# Side-chain swaps in a nanobody against TusA

The target was the sulfurtransferase TusA from Alphaproteobacteria, and the binder was a 112-residue nanobody, numbered sequentially rather than by an antibody scheme. All structures and binding effects here were predicted by a model, and none was measured in an experiment.

Target sequence: MNPVRYDLRGLKCPLPVMKTRRKLAAMTSGTLVLVDTSDPMAVIDMPHFCNEDGHELVATEKTEDGHRFLIRKR

Starting nanobody: EVQLVESGGGLVQAGGSLRLSCVASGITDANRAMAWYRQPPGNERDWVATIFGEKTYYADSVKGRFTVSRDNAKNTLYLQMNSLEPEDTATYYCWDFRDLIWGQGTLVTVSS

This is the structural model for those sequences.
């Protein structure tokens, strides 16, 4: 299936991690989610969140407005 | 803007191998994350593999049989598919994660 796109641009710490955690909790294992962020702290917070919750951070890309993360729910 | 063109699809017997290519134009950063997806007939597009820098990731259904790789000098992404099964029949798409660009796809048919 196509990655679920979740646009969290405009949100500030702690909201991008909190909303991503909630989104992933509702999904089945192995599902990929694409998360867009604009908060500068997300580049630090999102990898930490994935490590804490046991999810796989598959890719990170810098975008025009911030960063984009590809996360595989484990 | 990045444009992606897949090739290498075709008809192959079960147990066979194919190598798919995805030539990317307009790329200036060879480290961007890229992926292969596939769409079996009558089904949704499924993730197959991702390459990001030197790291590779695979769907469980293809792990051990498929290998994703990249030749940065040629701006080309590859998918080596070994031990093909009829269930691998699909249109295979190249995908650029940075710009969310899809290729047009290349059809792979695996016959028994």
């Amino acid at each position: 299936m196509n990655p679920v796109r979740y646009d969290l641009r405009g949100l500030k710490c702690p909201l991008p991690v909190m909303k991503t955690r909630r989104k992933l909790a509702a999904m089945t294992s192995g599902t990929l989610v694409l998360v867009d962020t604009s908060d500068p702290m997300a580049v630090i917070d999102m990898p930490h969140f994935c490590n804490e919750d046991g999810h796989e951070l598959v890719a990170t890309e810098k975008t025009e407005d911030g960063h984009r993360f590809l996360i595989r729910k484990r | 803007e990045v444009q992606l063109v897949e090739s290498g699809g075709g008809l192959v017997q079960a147990g066979g191998s194919l190598r798919l290519s995805c030539v990317a134009s307009g790329i200036t950063d060879a480290n961007r994350a890229m992926a292969w997806y596939r769409q079996p007939p009558g089904n949704e597009r499924d993730w197959v593999a991702t390459i990001f820098g030197e790291k590779t990731y695979y769907a469980d259904s293809v792990k051990g049989r498929f290998t994703v790789s990249r030749d940065n000098a040629k701006n080309t992404l590859y998918l080596q598919m070994n031990s093909l099964e009829p269930e691998d029949t699909a249109t295979y798409y190249c995908w650029d994660f940075r710009d969310l660009i899809w290729g047009q796809g290349t059809l792979v048919t695996v016959s028994s």

The starting design lay across the target's strands and N-terminus. From the framework, Tyr37, Arg45 and Asp46 met the target's Met1 to Pro3, Trp47 rested on target Leu32 and Arg72, and Asp60 formed a salt bridge with that arginine. CDR2 covered target Glu56 to Thr60, CDR1 reached target Glu61, and CDR3 spanned the surface from target Pro3 and Leu34 to Glu61 and Arg68.

Each variant was made from the best design so far, the incumbent, and compared with it. All swaps were in the binder.

## 1. Leu100→Gly

Leu100, in CDR3, lay against target Arg68. With glycine there, the modelled interaction got weaker, and the swap was dropped. No reliable pose emerged. Glycine removes the side chain and loosens the backbone, either of which could have unsettled the loop.

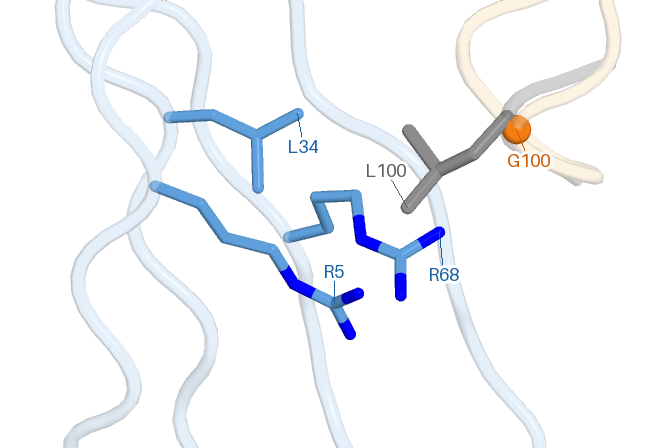
Leu100→Gly laid onto the earlier pose near target Arg5, Leu34 and Arg68, with the old side chain gray, the new one orange and target residues blue. Only one of the repeated predictions is pictured each time, with dashes for its possible hydrogen bonds; the text follows the consensus of the predictions, so the two can differ.

## 2. Phe52→Thr

The ring of Phe52, in CDR2, covered target Ala59 and Thr60. The threonine variant performed about equally in silico, so the incumbent stayed. Thr52 only grazed target Val58 and Ala59, and binder Asp46 lost its hydrogen bond to the target Met1 backbone. The ring's packing apparently contributed little.

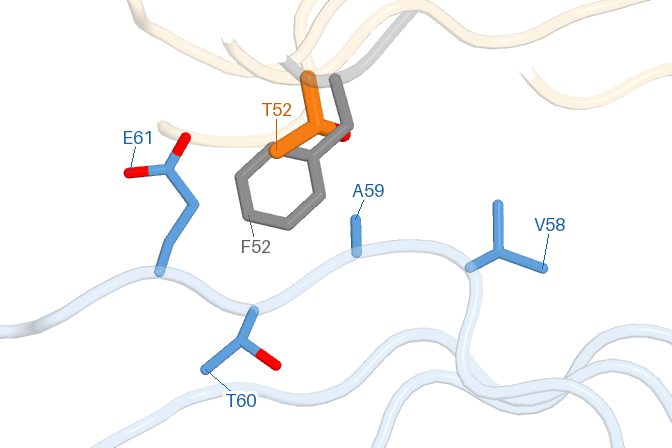
Phe52→Thr beside target Val58, Ala59, Thr60 and Glu61.

## 3. Phe97→Val

Phe97, in CDR3, pressed against target Leu34, Ala59 to Glu61, and Arg68 to Leu70. Valine outperformed it in silico and was carried forward. Val97 packed only on target Glu61, and binder Thr50 lost contact with target Val58. The ring may have been too bulky, touching so much because it was crowded.

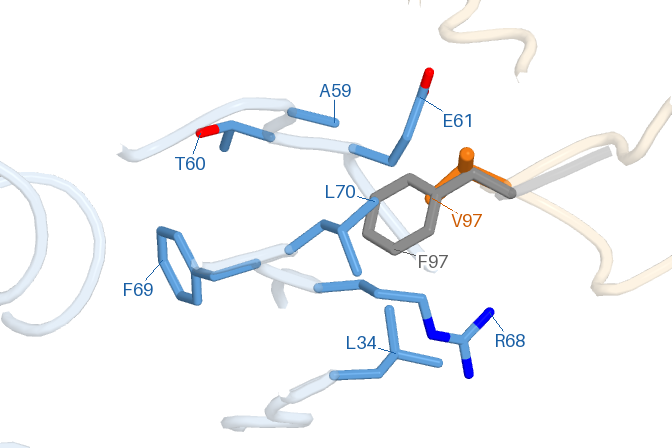
Phe97→Val among target Leu34, Ala59 to Glu61, and Arg68 to Leu70.

## 4. Ala33→Pro

Ala33, in CDR1, packed on target Glu61 and hydrogen-bonded to it through its own backbone. Proline made the modelled interaction much weaker and was discarded. The pose became uncertain, plausibly because proline has no backbone NH to donate and also constrains the loop.

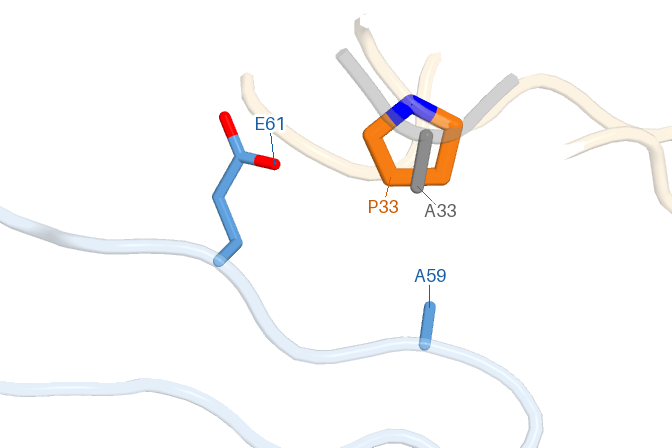
Ala33→Pro near target Ala59 and Glu61.

## 5. Asp99→Ser

Asp99, in CDR3, only brushed target Arg68. The modelled interaction got stronger with serine, and this variant became the incumbent. Ser99 was just as peripheral, but binder Val97 now packed on target Arg68 and made a backbone hydrogen bond to it. The benefit was probably indirect, through how the loop settled.

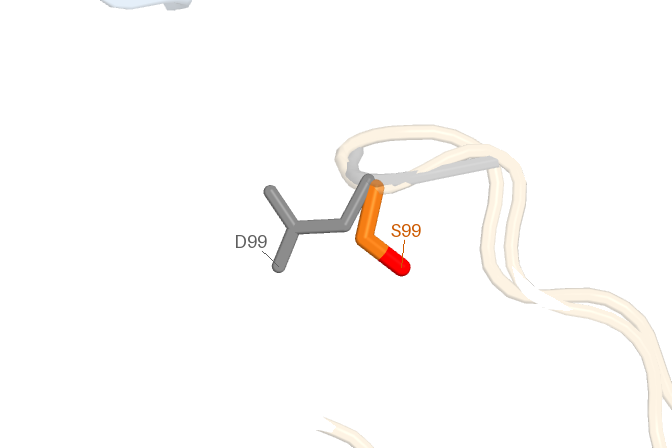
Asp99→Ser, with no target residue close enough to be drawn.

## 6. Leu100→Asn

Leu100 still rested on target Arg68. Asparagine, similar in size but polar, underperformed by a wide margin in silico and was not kept. It merely skimmed target Arg5, Leu34 and Arg68. Binder Arg45 gained a backbone hydrogen bond with target Asn2 and binder Val97 reached target Leu70, without making up the loss. Together with the glycine result, this suggested a need for nonpolar bulk against the arginine's hydrocarbon stem.

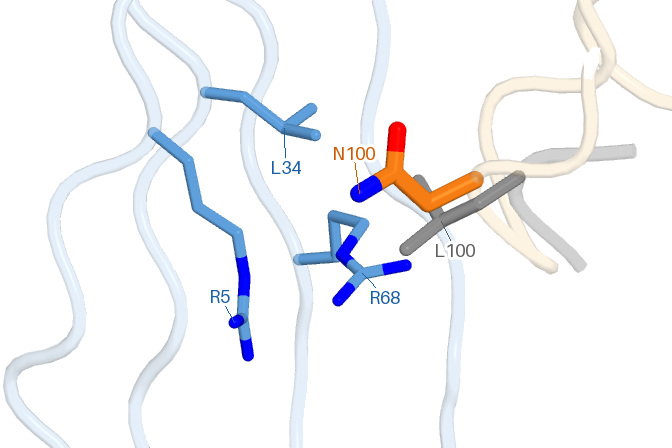
Leu100→Asn near target Arg5, Leu34 and Arg68.

## 7. Trp95→Val

Trp95, at the base of CDR3, packed on target Pro3 and Leu34. Shrinking it to valine left the modelled interaction far weaker, and tryptophan stayed. The variant had no dependable pose. Valine was probably too short to cover this hydrophobic patch as the broad indole had.

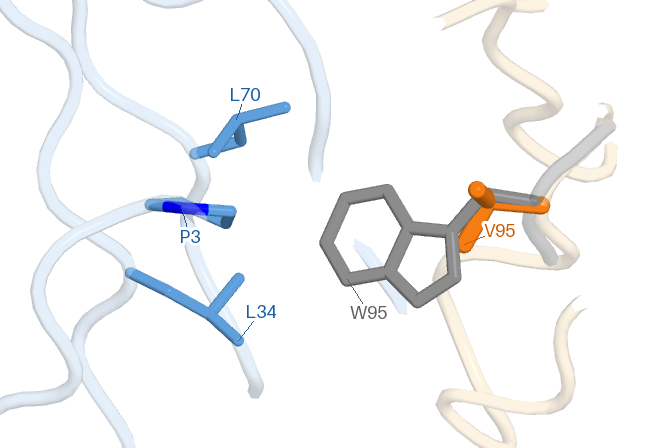
Trp95→Val laid onto the earlier pose near target Pro3, Leu34 and Leu70.

## 8. Phe52→Gln

Phe52 still lay over target Ala59 and Thr60. The glutamine variant outperformed the incumbent in silico and replaced it. Gln52 hydrogen-bonded to the target Thr60 backbone, and binder Lys63 no longer sat near the like-charged target Arg72. Glutamine's length likely let it reach a backbone group that threonine had not and that phenylalanine's ring could not hydrogen-bond with.

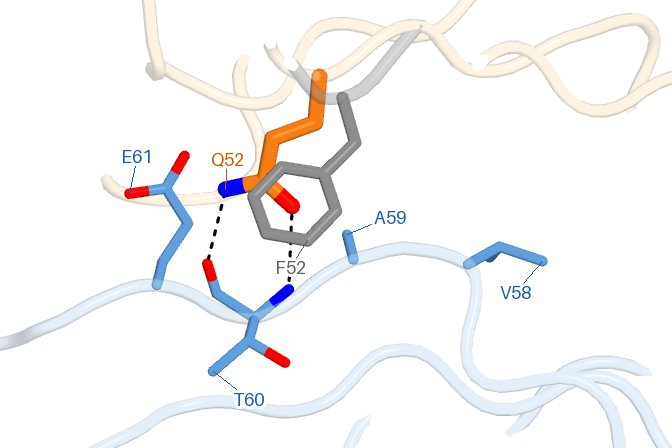
Phe52→Gln beside target Val58, Ala59, Thr60 and Glu61.

## 9. Tyr57→Phe, Val97→Phe and Leu100→Arg

Tyr57, in CDR2, packed on target Glu56 and Val58. Val97 touched target Ala59, Glu61 and Arg68, with a backbone hydrogen bond to the last, and Leu100 also leaned on target Arg68. Together, the swaps underperformed severely in silico and were abandoned. No trustworthy pose was found. Crowding at 97 and a positive charge near target arginines were both possible causes, but this variant could not separate them.

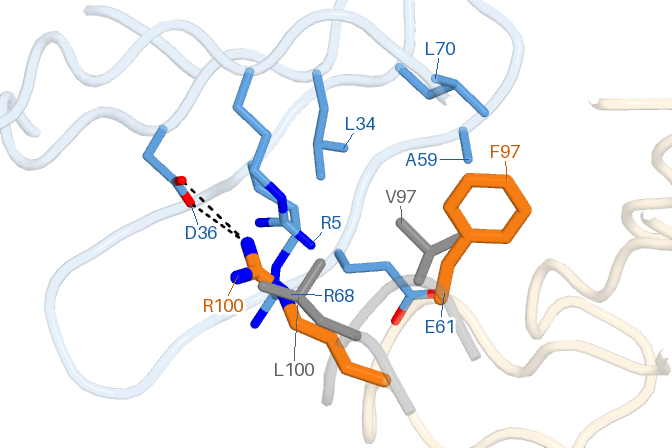
Val97→Phe and Leu100→Arg with nearby target residues, including Arg5, Leu34, Glu61 and Arg68.

## 10. Arg32→Tyr

Arg32, in CDR1, made only glancing contact with target Glu61. Tyrosine weakened the modelled interaction, so arginine remained. Tyr32 was equally marginal, while binder Asp96 now lay close to the like-charged target Glu61. The arginine may have been offsetting negative charge in this region.

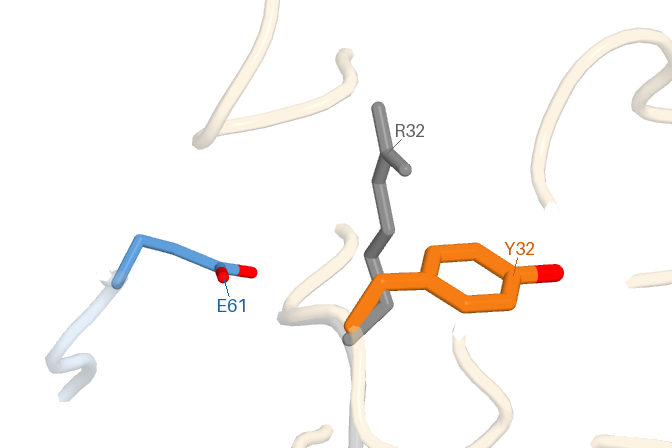
Arg32→Tyr near target Glu61.

## 11. Val97→Phe

Val97 sat against target Ala59, Glu61 and Arg68, hydrogen-bonding to the arginine through its backbone. Restoring phenylalanine alone made the modelled interaction much weaker, and valine was retained. The ring regained its broad starting contacts and the backbone bond survived, but binder Arg98 lost its hydrogen bond to the target Lys62 backbone. As in variant 3, the bulkier residue fared worse, perhaps by displacing the loop around it.

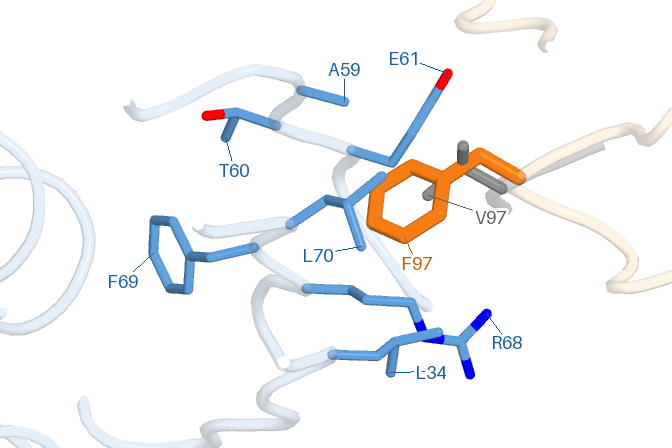
Val97→Phe among target Leu34, Ala59 to Glu61, and Arg68 to Leu70.

## 12. Ala33→Arg, Thr50→Trp and Val97→Gln

Ala33 held target Glu61 by packing and a backbone hydrogen bond, Thr50 in CDR2 touched target Val58, and Val97 met target Ala59, Glu61 and Arg68. The combination underperformed heavily in silico and was set aside. Its pose could not be placed with confidence. Every swap added bulk at a contact, so crowding was plausible, though no single one could be blamed.

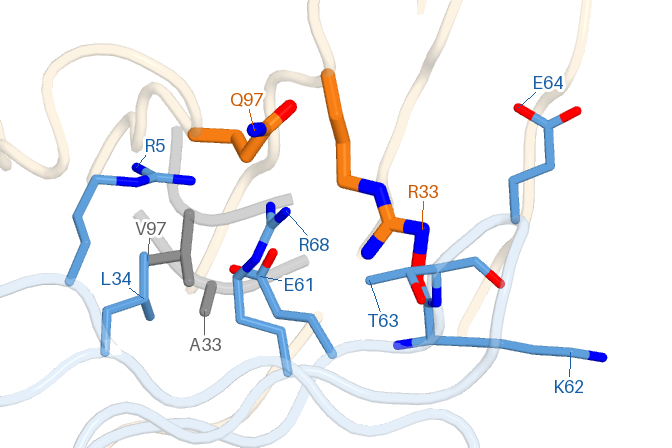
Val97→Gln and Ala33→Arg with nearby target residues, including Leu34, Glu61, Lys62 and Arg68.

## 13. Tyr57→His

Tyr57 lay across target Glu56 and Val58. With histidine, the modelled interaction was essentially unchanged, and the incumbent stood. His57 kept the same packing, although binder Val97 slipped off target Ala59. A smaller ring seemed sufficient here.

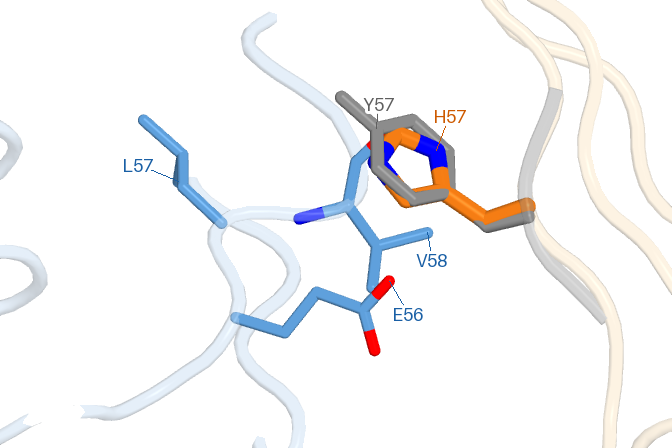
Tyr57→His beside target Glu56, Leu57 and Val58.

## 14. Tyr57→Arg

The same tyrosine, on target Glu56 and Val58, was next exchanged for arginine. This variant underperformed in silico and was dropped. Arg57 preserved the packing and added a salt bridge with target Glu56, while binder Val97 again lost target Ala59. These contacts did not explain the decline, though a salt bridge may not repay the cost of desolvating and fixing a flexible side chain.

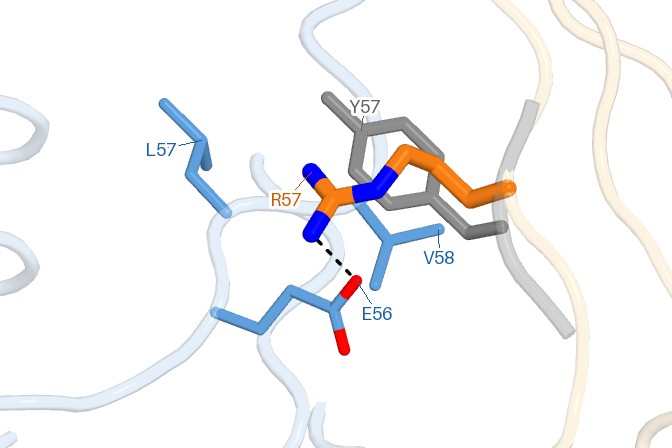
Tyr57→Arg beside target Glu56, Leu57 and Val58.

## 15. Arg32→Leu

Arg32 remained at the fringe of target Glu61. The modelled interaction became far weaker with leucine, which was rejected. The new residue also hardly touched the glutamate, but binder Val97 lost its packing on target Ala59 and Arg68, and binder Arg98 lost its bond to the target Lys62 backbone. Both uncharged replacements had now fared worse, suggesting that Arg32 helped balance charge or position CDR3.

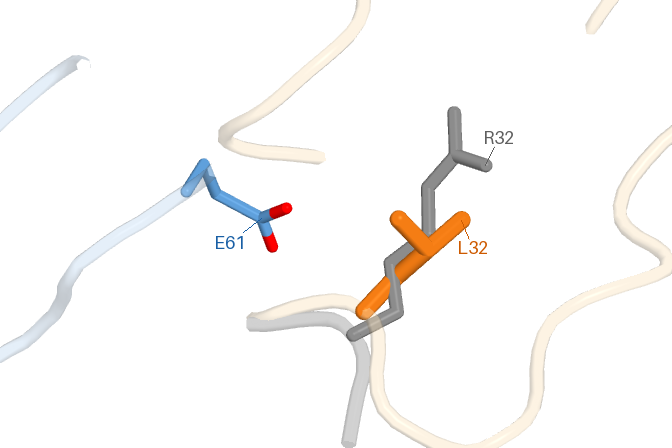
Arg32→Leu near target Glu61.

## 16. Met34→Leu, Tyr57→Ser and Arg98→Lys

Met34, in CDR1, had no consistent target contact, and Tyr57 packed on target Glu56 and Val58. Arg98, in CDR3, packed and formed a salt bridge with target Glu61, bonded to the target Lys62 backbone, and used its own backbone to bond to target Arg68. With all three swaps the modelled interaction got stronger, giving a new incumbent.

Binder Leu34 stayed off the interface. Ser57 hydrogen-bonded to target Glu56 and still touched target Val58, while Lys98 kept the arginine's contacts except the salt bridge. Elsewhere, binder Gln52 gained packing on target Ala59 as Val97 lost it, binder Lys55 bonded to the target Leu57 backbone, and the binder Tyr58 backbone bonded to target Arg72. CDR2 may have settled closer, but no swap could be credited individually.

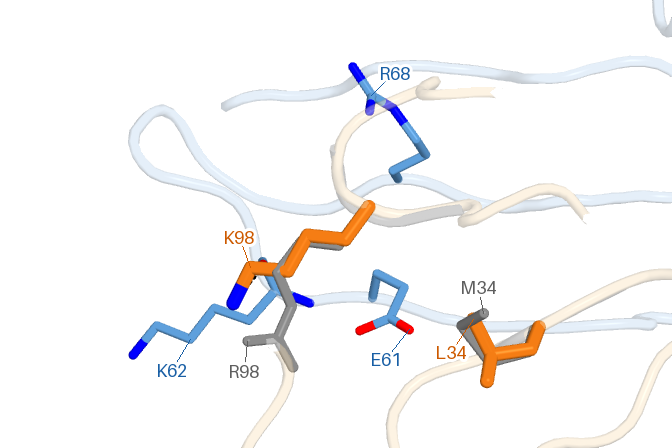
Arg98→Lys and Met34→Leu with target Glu61, Lys62 and Arg68.

## The best design

Variant 16 was the best overall, carrying Met34→Leu, Phe52→Gln, Tyr57→Ser, Phe97→Val, Arg98→Lys and Asp99→Ser. It far outperformed the start in silico and had a confidently predicted interface, although binder Asp29 and Lys63 sat near like charges on target Glu61 and Arg72, respectively.

Final nanobody: EVQLVESGGGLVQAGGSLRLSCVASGITDANRALAWYRQPPGNERDWVATIQGEKTSYADSVKGRFTVSRDNAKNTLYLQMNSLEPEDTATYYCWDVKSLIWGQGTLVTVSS

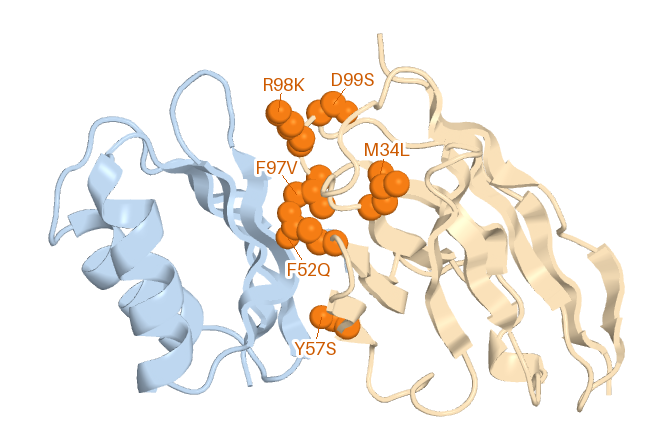
The final complex, with the target pale blue, the binder pale orange and the side chains that differ from the start as orange spheres.

## What this target wants from a binder

The predictions favored nonpolar bulk at two binder positions: tryptophan at 95 over target Pro3 and Leu34, and leucine at 100 against target Arg68. Near target Glu61 they favored compact residues, with valine at 97 and alanine at 33, whose backbone stayed free to hydrogen-bond. Arginine at 32 and serine at 99 were preferred despite little direct contact.

Along target Glu56 to Thr60, the favored design relied on polar side chains, notably glutamine at 52 reaching the target backbone. Serine at 57, lysine at 98 and leucine at 34 were supported only as a set. The framework contacts with the target's N-terminus, Leu32 and Arg72 persisted, but were not tested by swaps.

The predictions argued against phenylalanine at 97, proline at 33, arginine at 57, valine at 95, glycine or asparagine at 100, and tyrosine or leucine at 32. Broader contact or an added salt bridge did not by itself make the modelled interaction stronger.